The target is the YueH-like protein from Salinicoccus.

Target sequence: MQQTKIDIGGATAPAYIYDNDKETYIISIPYINFSLELSQALPREDAEDEIIAHLFHMMDEDECAEIAGTLMDAADKQ

Starting nanobody, numbered sequentially rather than by an antibody scheme: QVQLQESGGGLVQPGGSLRLSCAASGFTDNIIAMGWFRQAPGKEREFVAASNLRYGSTNYADSVKGRFTISTDNAKNTVYLQMNSLNSGDTAVYYCAALQREPTPGGYYKPTAYWGQGTQVTVSS

Structure prediction before any mutation:
């Protein structure tokens, strides 16, 4: 499991990326009650788009893109 | 240029149903998602539902889960919102939204949001 830090509205929050049997990532951001399961077979840009699509309802598109990139950087370190 | 056109709003009795449509033009292969937001008088705009057009995953606000269904027709770049079991709390202007990656002057692509003009949904007896 990887832990990273993301910026949400100017505040730093922890995020967690769990490798589920080399098949999926499970992503959790507890401070905003966010959880998402992604296939590891997705190309990185498509995985980022999936994250962005699920974040957009609570933050603007620039924040979504930054967070998605940070989460996938942490996922790729596993 | 991306343009969104909503339709399907109207007046409905409590417990009734409506189906909203949003047709998009000017989209490229860089589309991320389409969805719906709503705004009631005196309130901030709130999320309703969205779908990733490439993979079809969906997300719903808790207040509409089990009553509203988002669907897409990828051949037409159109998103639909089937609204069932409507109540007075659903009265609002419903906006279609889309996210598409657009080129920047720096040579990178970034997500950009586009918004429709809104369609009124009124639930009253």
């Amino acid at each position: 499991m990887q832990q990273t830090k993301i910026d949400i509205g100017g505040a730093t929050a922890p995020a967690y990326i769990y490798d589920n049997d080399k098949e999926t990532y499970i992503i959790s951001i507890p401070y905003i009650n966010f959880s998402l399961e992604l296939s590891q077979a997705l190309p990185r840009e498509d995985a980022e788009d999936e994250i962005i699509a699920h974040l957009f309802h609570m933050m603007d598109e620039d924040e979504c893109a930054e967070i998605a990139g940070t989460l996938m950087d942490a996922a790729d370190k596993q | 240029q991306v343009q969104l056109q909503e339709s399907g709003g109207g007046l409905v009795q409590p417990g009734g149903s409506l189906r909203l449509s949003c047709a998009a033009s000017g989209f490229t292969d860089n589309i991320i998602a389409m969805g719906w937001f709503r705004q009631a008088p005196g309130k901030e705009r709130e999320f309703v539902a969205a779908s990733n057009l490439r993979y079809g995953s969906t997300n719903y606000a808790d207040s509409v889960k089990g009553r509203f269904t988002i669907s897409t027709d990828n051949a037409k770049n159109t998103v639909y919102l089937q609204m069932n079991s409507l109540n007075s709390g659903d009265t609002a202007v419903y906006y279609c939204a889309a996210l598409q990656r657009e080129p920047t002057p720096g040579g990178y692509y970034k997500p950009t949001a586009y918004w429709g003009q809104g369609t009124q949904v009124t639930v009253s007896s």

Every structure and binding outcome described here is a computational prediction, not a measurement.

Q: In which direction does predicted binding move with Y55L?

A: Upward. The binder's Tyr55, in CDR2, lies against the target's Leu42 and Asp46 and hydrogen bonds to Asp46. Leucine gives up that bond, keeps the Leu42 contact and settles against the target's Glu50. A compact hydrophobic side chain seems to fit here better than the aromatic ring. This variant becomes the template, the design on which further substitutions are made.

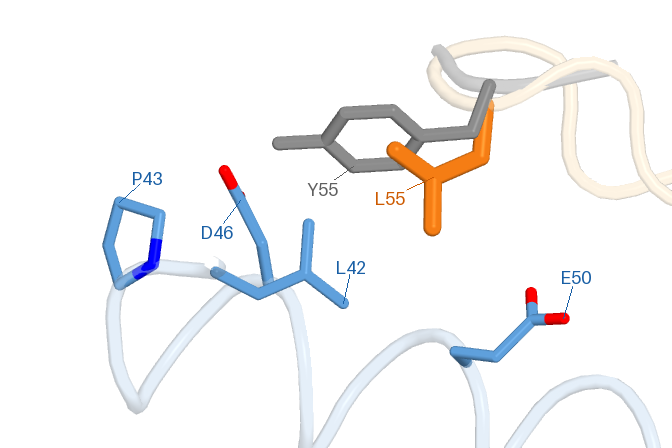
Y55L near the target's Leu42, Asp46 and Glu50, with the old side chain gray, the new one orange and target residues blue. Here and below, any dashes link polar atoms that lie close in one sampled model; some don't hold up in repeat predictions, and the text doesn't count them.

Q: Would R54P/L99S be predicted to strengthen the binder's grip?

A: No, it greatly weakens the predicted grip, and no reliable bound arrangement emerges. In the template, CDR2's Arg54 forms salt bridges with the target's Asp46 and Asp49, while CDR3's Leu99 rests on the target's Phe56. Proline removes the charge and constrains the backbone, and serine offers little hydrophobic surface. Either could be responsible.

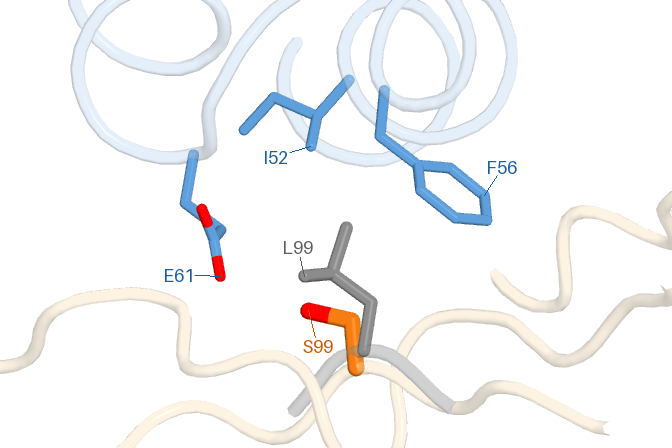
L99S overlaid on the template's pose, beside the target's Ile52, Phe56 and Glu61.

Q: Does Q100E/R101Q make a better or a worse binder in the predictions?

A: A much worse one, with no dependable placement on the target. In CDR3, Gln100 has no lasting target contact, but Arg101 pairs with the target's Glu45 and Asp49. Removing a positive charge and adding a negative one probably both suit this acidic helix poorly, though the trial cannot separate their effects.

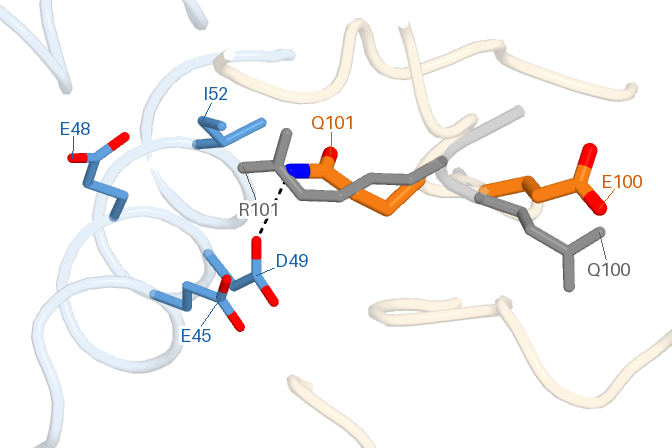
Q100E/R101Q with the target's Glu45, Glu48, Asp49 and Ile52.

Q: Does N52A/L99F improve the modelled fit at the interface?

A: No, predicted binding worsens sharply and the binder's position becomes uncertain. Alanine cannot make the hydrogen bond that CDR2's Asn52 gives to the target's Glu50. Phenylalanine keeps binder position 99 hydrophobic, but may be too bulky where leucine meets the target's Phe56. Both explanations remain open.

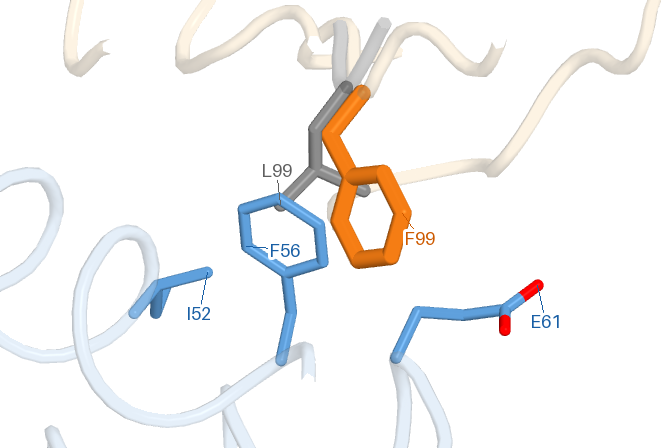
L99F beside the target's Ile52, Phe56 and Glu61.

Q: Should I expect L55M to boost binding?

A: No, expect a decline. Methionine touches the target's Leu42 and Glu50 just as leucine does, although elsewhere the binder's Ala113 loses its packing against the target's Glu61. The local contacts do not explain the result. Perhaps the more flexible methionine fills the site less snugly than branched leucine.

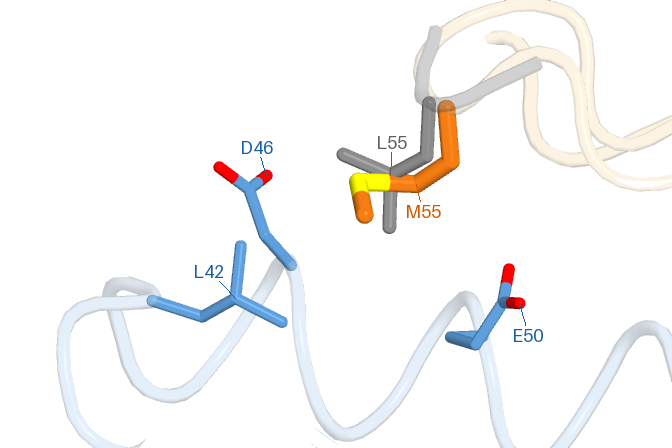
L55M among the target's Leu42, Asp46 and Glu50.

Q: Compared with the template, does the P111S version have improved predicted binding?

A: No, it declines. CDR3's Pro111 sits against the target's Glu61 and Ala65. Serine replaces that packing with a hydrogen bond to the Glu61 backbone, and the binder's Ala97 gains contact with the target's Phe56. These gains apparently do not make up for losing a nonpolar side chain against the helix.

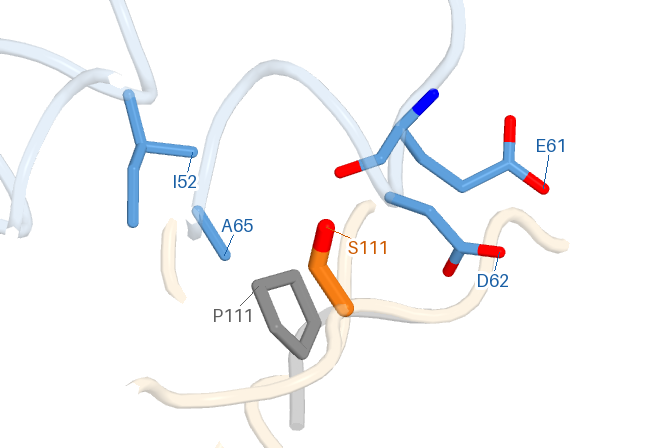
P111S with the target's Ile52, Glu61, Asp62 and Ala65.

Q: Which way does S57G move predicted binding?

A: Steeply downward. CDR2's Ser57 hydrogen bonds to the target's Glu50, whereas glycine holds no stable contact. The binder's Ala113 also loses its packing with the target's Glu61. The small hydroxyl appears to be an important anchor, and glycine may loosen the loop as well.

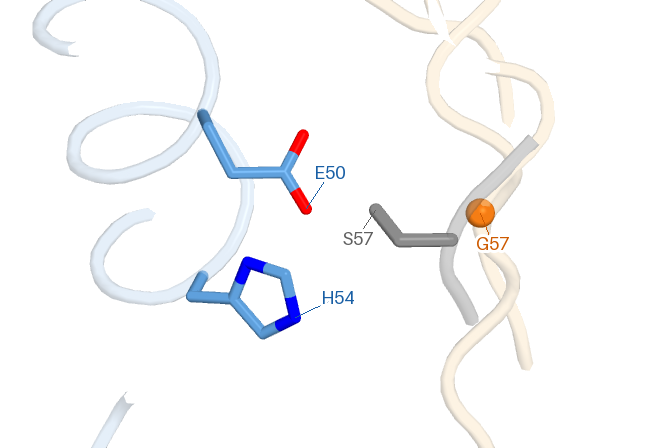
S57G near the target's Glu50 and His54.

Q: Would Y109V/P111V tighten the modelled grip on the target?

A: Yes, predicted binding strengthens greatly. CDR3's Tyr109 has no consistent contact, but valine there nestles against the target's Glu48 and Ala65. Val111 only brushes the target's Ile52, Glu61, Asp62 and Ala65, where proline packed against Glu61 and Ala65. The binder's Arg101 gains packing with the target's Glu45.

The binder also loses Lys110's salt bridge to the target's Asp62 and Ala113's backbone hydrogen bond to the target's Glu61. A better nonpolar fit of the loop may outweigh these losses, though neither valine can be credited alone. Both are carried into the new template.

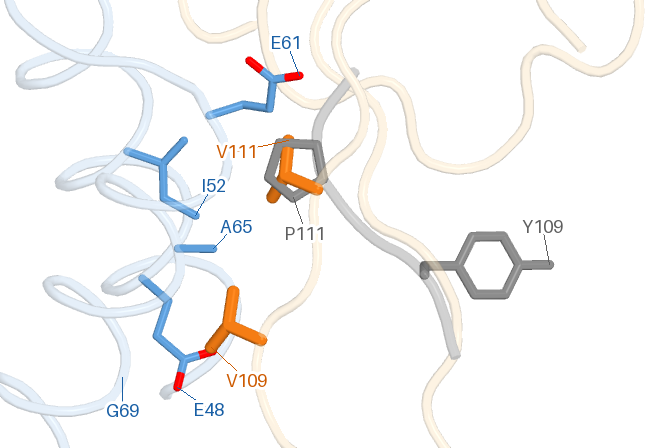
Y109V/P111V with the target's Glu48, Ile52, Glu61, Ala65 and Gly69.

Q: Is I32R predicted to give a better or a worse binder?

A: A better one. CDR1's Ile32 contacts the target's Asp49 and Ile52. Arginine gives up Ile52 but stays against Asp49, and forms salt bridges with the target's Glu45 and Asp49. The binder's Leu55 also picks up contact with the target's Asp46. A long, positive side chain plausibly complements this acidic surface, and Arg32 joins the template.

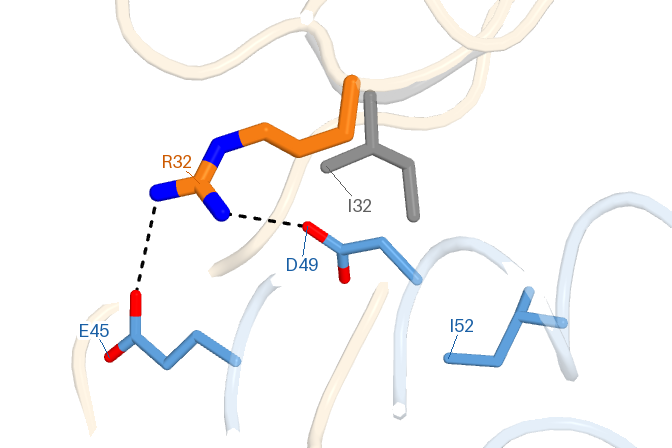
I32R beside the target's Glu45, Asp49 and Ile52.

Q: Does L55G improve complementarity in the predicted complex?

A: No, predicted binding worsens. The binder's Leu55 now covers the target's Leu42, Asp46 and Glu50, and glycine maintains none of those contacts. The neighboring Arg54 gains a salt bridge to the target's Glu45, but this seems too little to replace the packing.

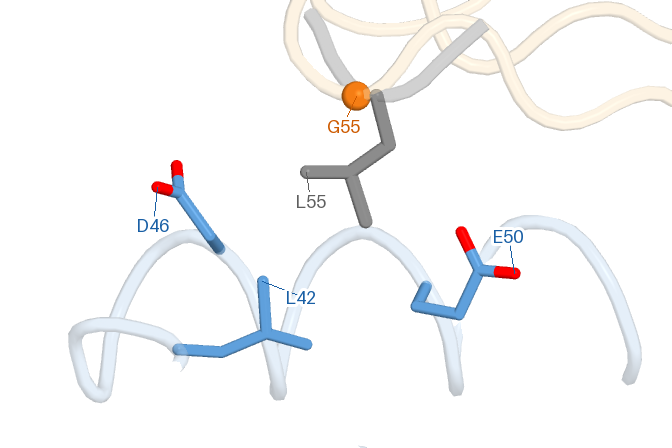
L55G with the target's Leu42, Asp46 and Glu50.

Q: Is a boost in binding to be expected from R54N/R101T?

A: No, expect a large decline, with no trustworthy model of the complex. In the template, Arg54 pairs with the target's Asp46, while Arg101 lies along the target's Glu45 and forms salt bridges with Glu48 and Asp49. Both replacements are shorter and neutral, so the combined loss of reach and charge is the likely cause.

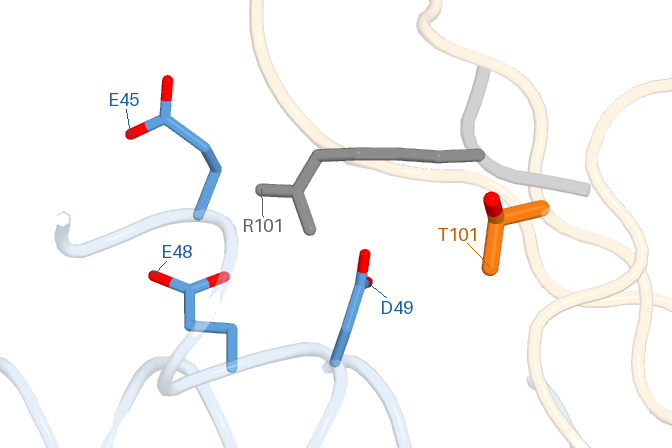
R101T near the target's Glu45, Glu48 and Asp49.

Q: Does the N52R/K110Y version improve on the template's predicted binding?

A: No, it falls a long way. Arginine replaces the binder's Asn52 hydrogen bond to the target's Glu50 with a salt bridge, and presses against Glu50 and Ala53. In CDR3, Lys110 only grazes the target's Ala65, and tyrosine grazes Asp62 and Ala65. These contacts do not account for the drop. Arginine may crowd its site, or tyrosine may disturb CDR3, but a new salt bridge is clearly no guarantee of a predicted gain.

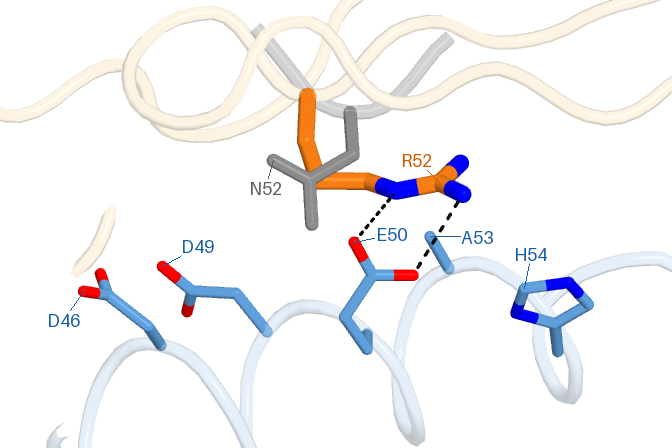
N52R with the target's Asp46, Asp49, Glu50, Ala53 and His54.

Q: Where does predicted binding go with R54S?

A: Downward. Serine still reaches the target's Asp46, but through a hydrogen bond in place of the binder's Arg54 salt bridge. Because this substitution stands alone, it shows that arginine contributes something a small polar residue does not, most likely its positive charge.

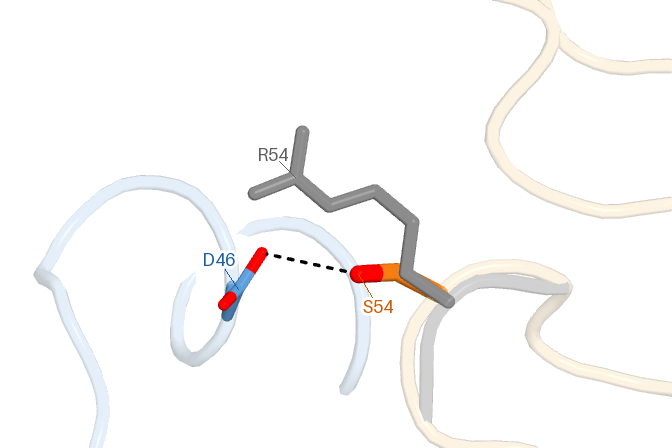
R54S beside the target's Asp46.

Q: Would R54D/L99F be expected to strengthen the grip?

A: No, the predicted grip is far weaker, and the binder has no well-defined pose. Aspartate puts a negative charge where Arg54 paired with the target's Asp46, inviting repulsion. Phenylalanine again replaces the binder's Leu99 against the target's Phe56. L99F has now appeared in two poor variants, but never alone, so its share is unknown.

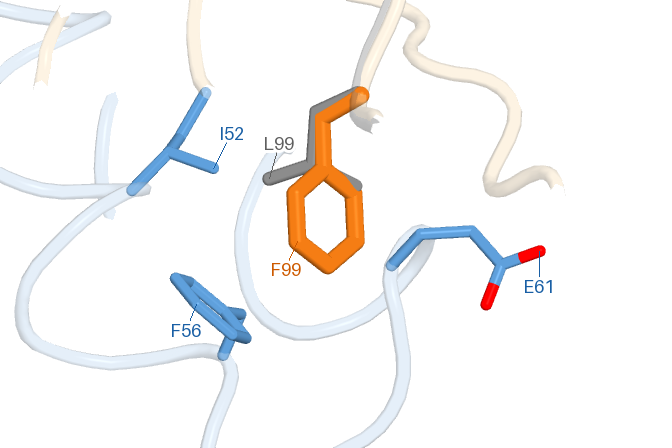
L99F with the target's Ile52, Phe56 and Glu61.

Q: Does K110R turn the template into a better or a worse predicted binder?

A: Neither; it stays comparable. Lysine and arginine at this CDR3 position both just skim the target's Ala65. Exchanging similar charges at the edge of the interface appears to matter little, and the template keeps Lys110.

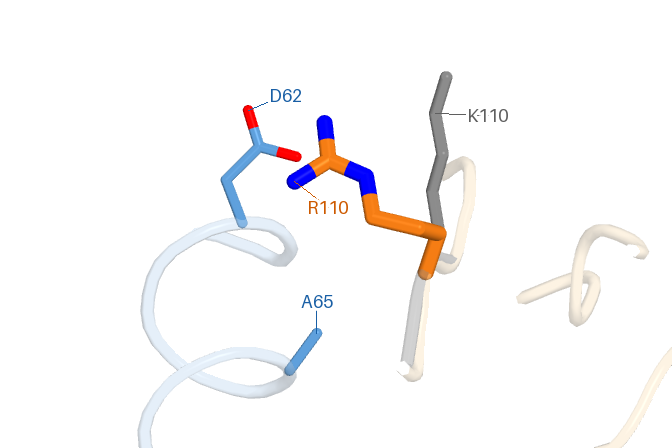
K110R near the target's Asp62 and Ala65.

Q: Does R32Y/A113V improve the computed match with the target?

A: No, predicted binding worsens greatly. Tyrosine keeps contact with the target's Asp49 but loses Arg32's salt bridges to Glu45 and Asp49. CDR3's Ala113 touches the target's Phe56 and Glu61, whereas valine touches only Glu61.

Elsewhere, the binder's Ala50 gains contact with Phe56, but its Leu55 parts from the target's Asp46, its Arg101 loses the salt bridge to the target's Glu48, and its Val109 also leaves Glu48. Such scattered changes suggest that the binder shifts, through lost charge, added bulk or both.

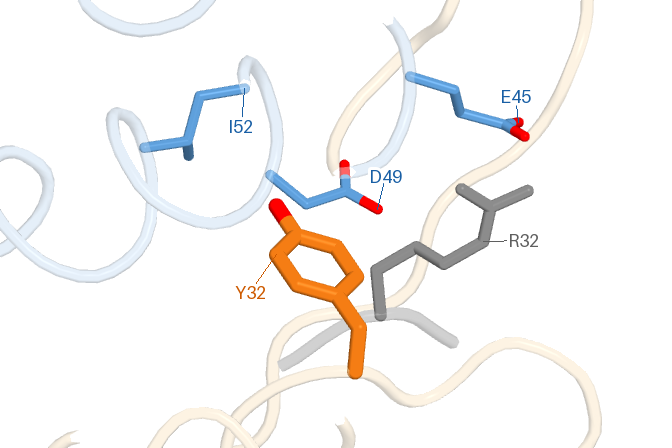
R32Y with the target's Glu45, Asp49 and Ile52.

Q: Should I expect V109I/V111I to raise binding?

A: No, expect essentially no change. The binder's Ile109 keeps valine's contacts with the target's Glu48 and Ala65 and adds Ala68. Ile111 lies against the target's Ile52 and Glu61, as Val111 does in the current template. There seems to be room for slightly larger branched side chains but no benefit, so the valines stay.

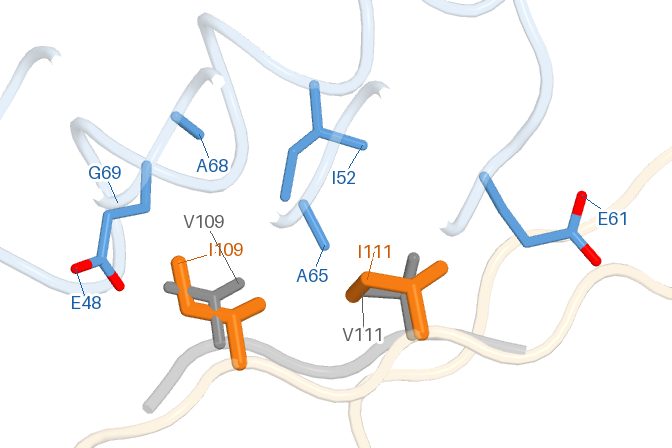
V109I/V111I with the target's Glu48, Ile52, Glu61, Ala65, Ala68 and Gly69.

Q: Set against the template, does N52T show improved predicted binding?

A: No, the two are on a par. Threonine preserves the hydrogen bond from binder position 52 to the target's Glu50 and adds some packing against it. This suggests that a compact hydrogen bond donor is enough here. The template retains Asn52.

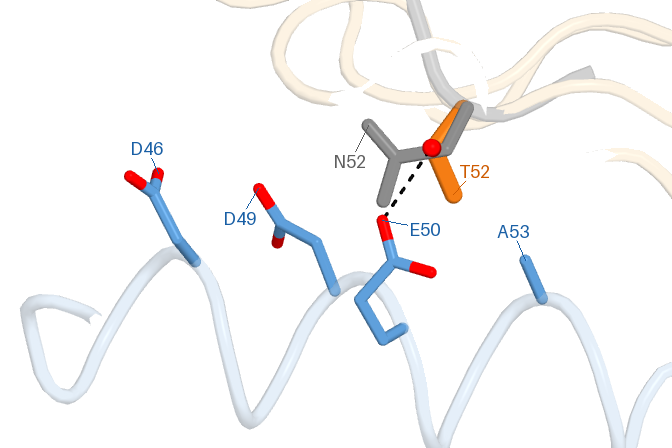
N52T near the target's Asp46, Asp49, Glu50 and Ala53.

Q: In which direction does R32N/T58F take predicted binding?

A: Sharply downward. The binder's Asn32 touches and hydrogen bonds to the target's Asp49, but lacks arginine's salt bridges to Glu45 and Asp49. At CDR2 position 58, threonine and phenylalanine each make only glancing contact with the target's His54. Lost charge is the more visible explanation, though phenylalanine may also contribute.

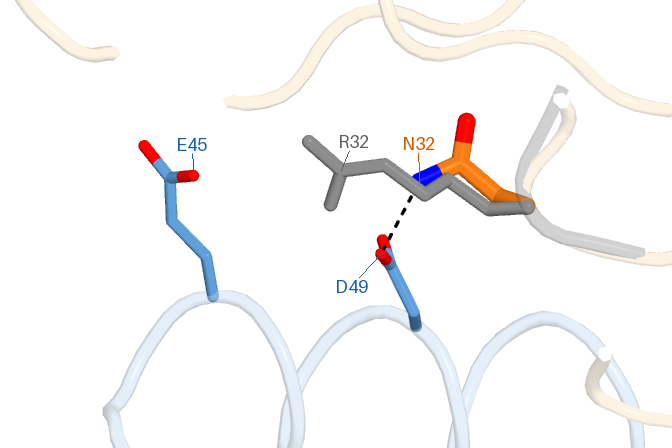
R32N beside the target's Glu45 and Asp49.

The best design overall carries I32R/Y55L/Y109V/P111V. It is predicted to bind far better than the starting nanobody, and its interface is modelled with confidence.

Final sequence: QVQLQESGGGLVQPGGSLRLSCAASGFTDNIRAMGWFRQAPGKEREFVAASNLRLGSTNYADSVKGRFTISTDNAKNTVYLQMNSLNSGDTAVYYCAALQREPTPGGYVKVTAYWGQGTQVTVSS

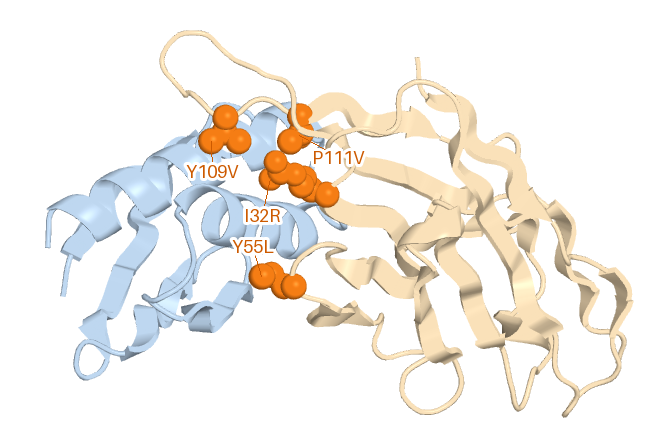
The whole final complex, with the target pale blue, the binder pale orange and the side chains that differ from the start as orange spheres.

The predictions favor a binder that meets the target's acidic helix, at Glu45, Asp46, Glu48 and Asp49, with arginines at binder positions 32, 54 and 101. Single substitutions support the first two, while the evidence for Arg101 comes only from pairs. The target's Glu50 is best met by small hydrogen bond donors: serine at binder position 57, and asparagine or threonine at 52.

Around these polar contacts, the predictions favor modest hydrophobic side chains. Leucine at binder position 55, against the target's Leu42, outperforms tyrosine, methionine and glycine. Valines or isoleucines at 109 and 111 suit the surface formed by the target's Glu48, Ile52, Glu61 and Ala65. The target's Phe56 is covered by the binder's Leu99 and Ala113 together with framework Phe37 and Trp115, and the target's His57 by Phe37 and Phe47, although those framework residues are untested.

The predictions argue against neutral or acidic replacements for the arginines, glycine at 55 or 57, and serine in place of nonpolar packing at 111. Larger residues at 52, 99 and 113 also call for caution, though each fares poorly only in combination with another substitution.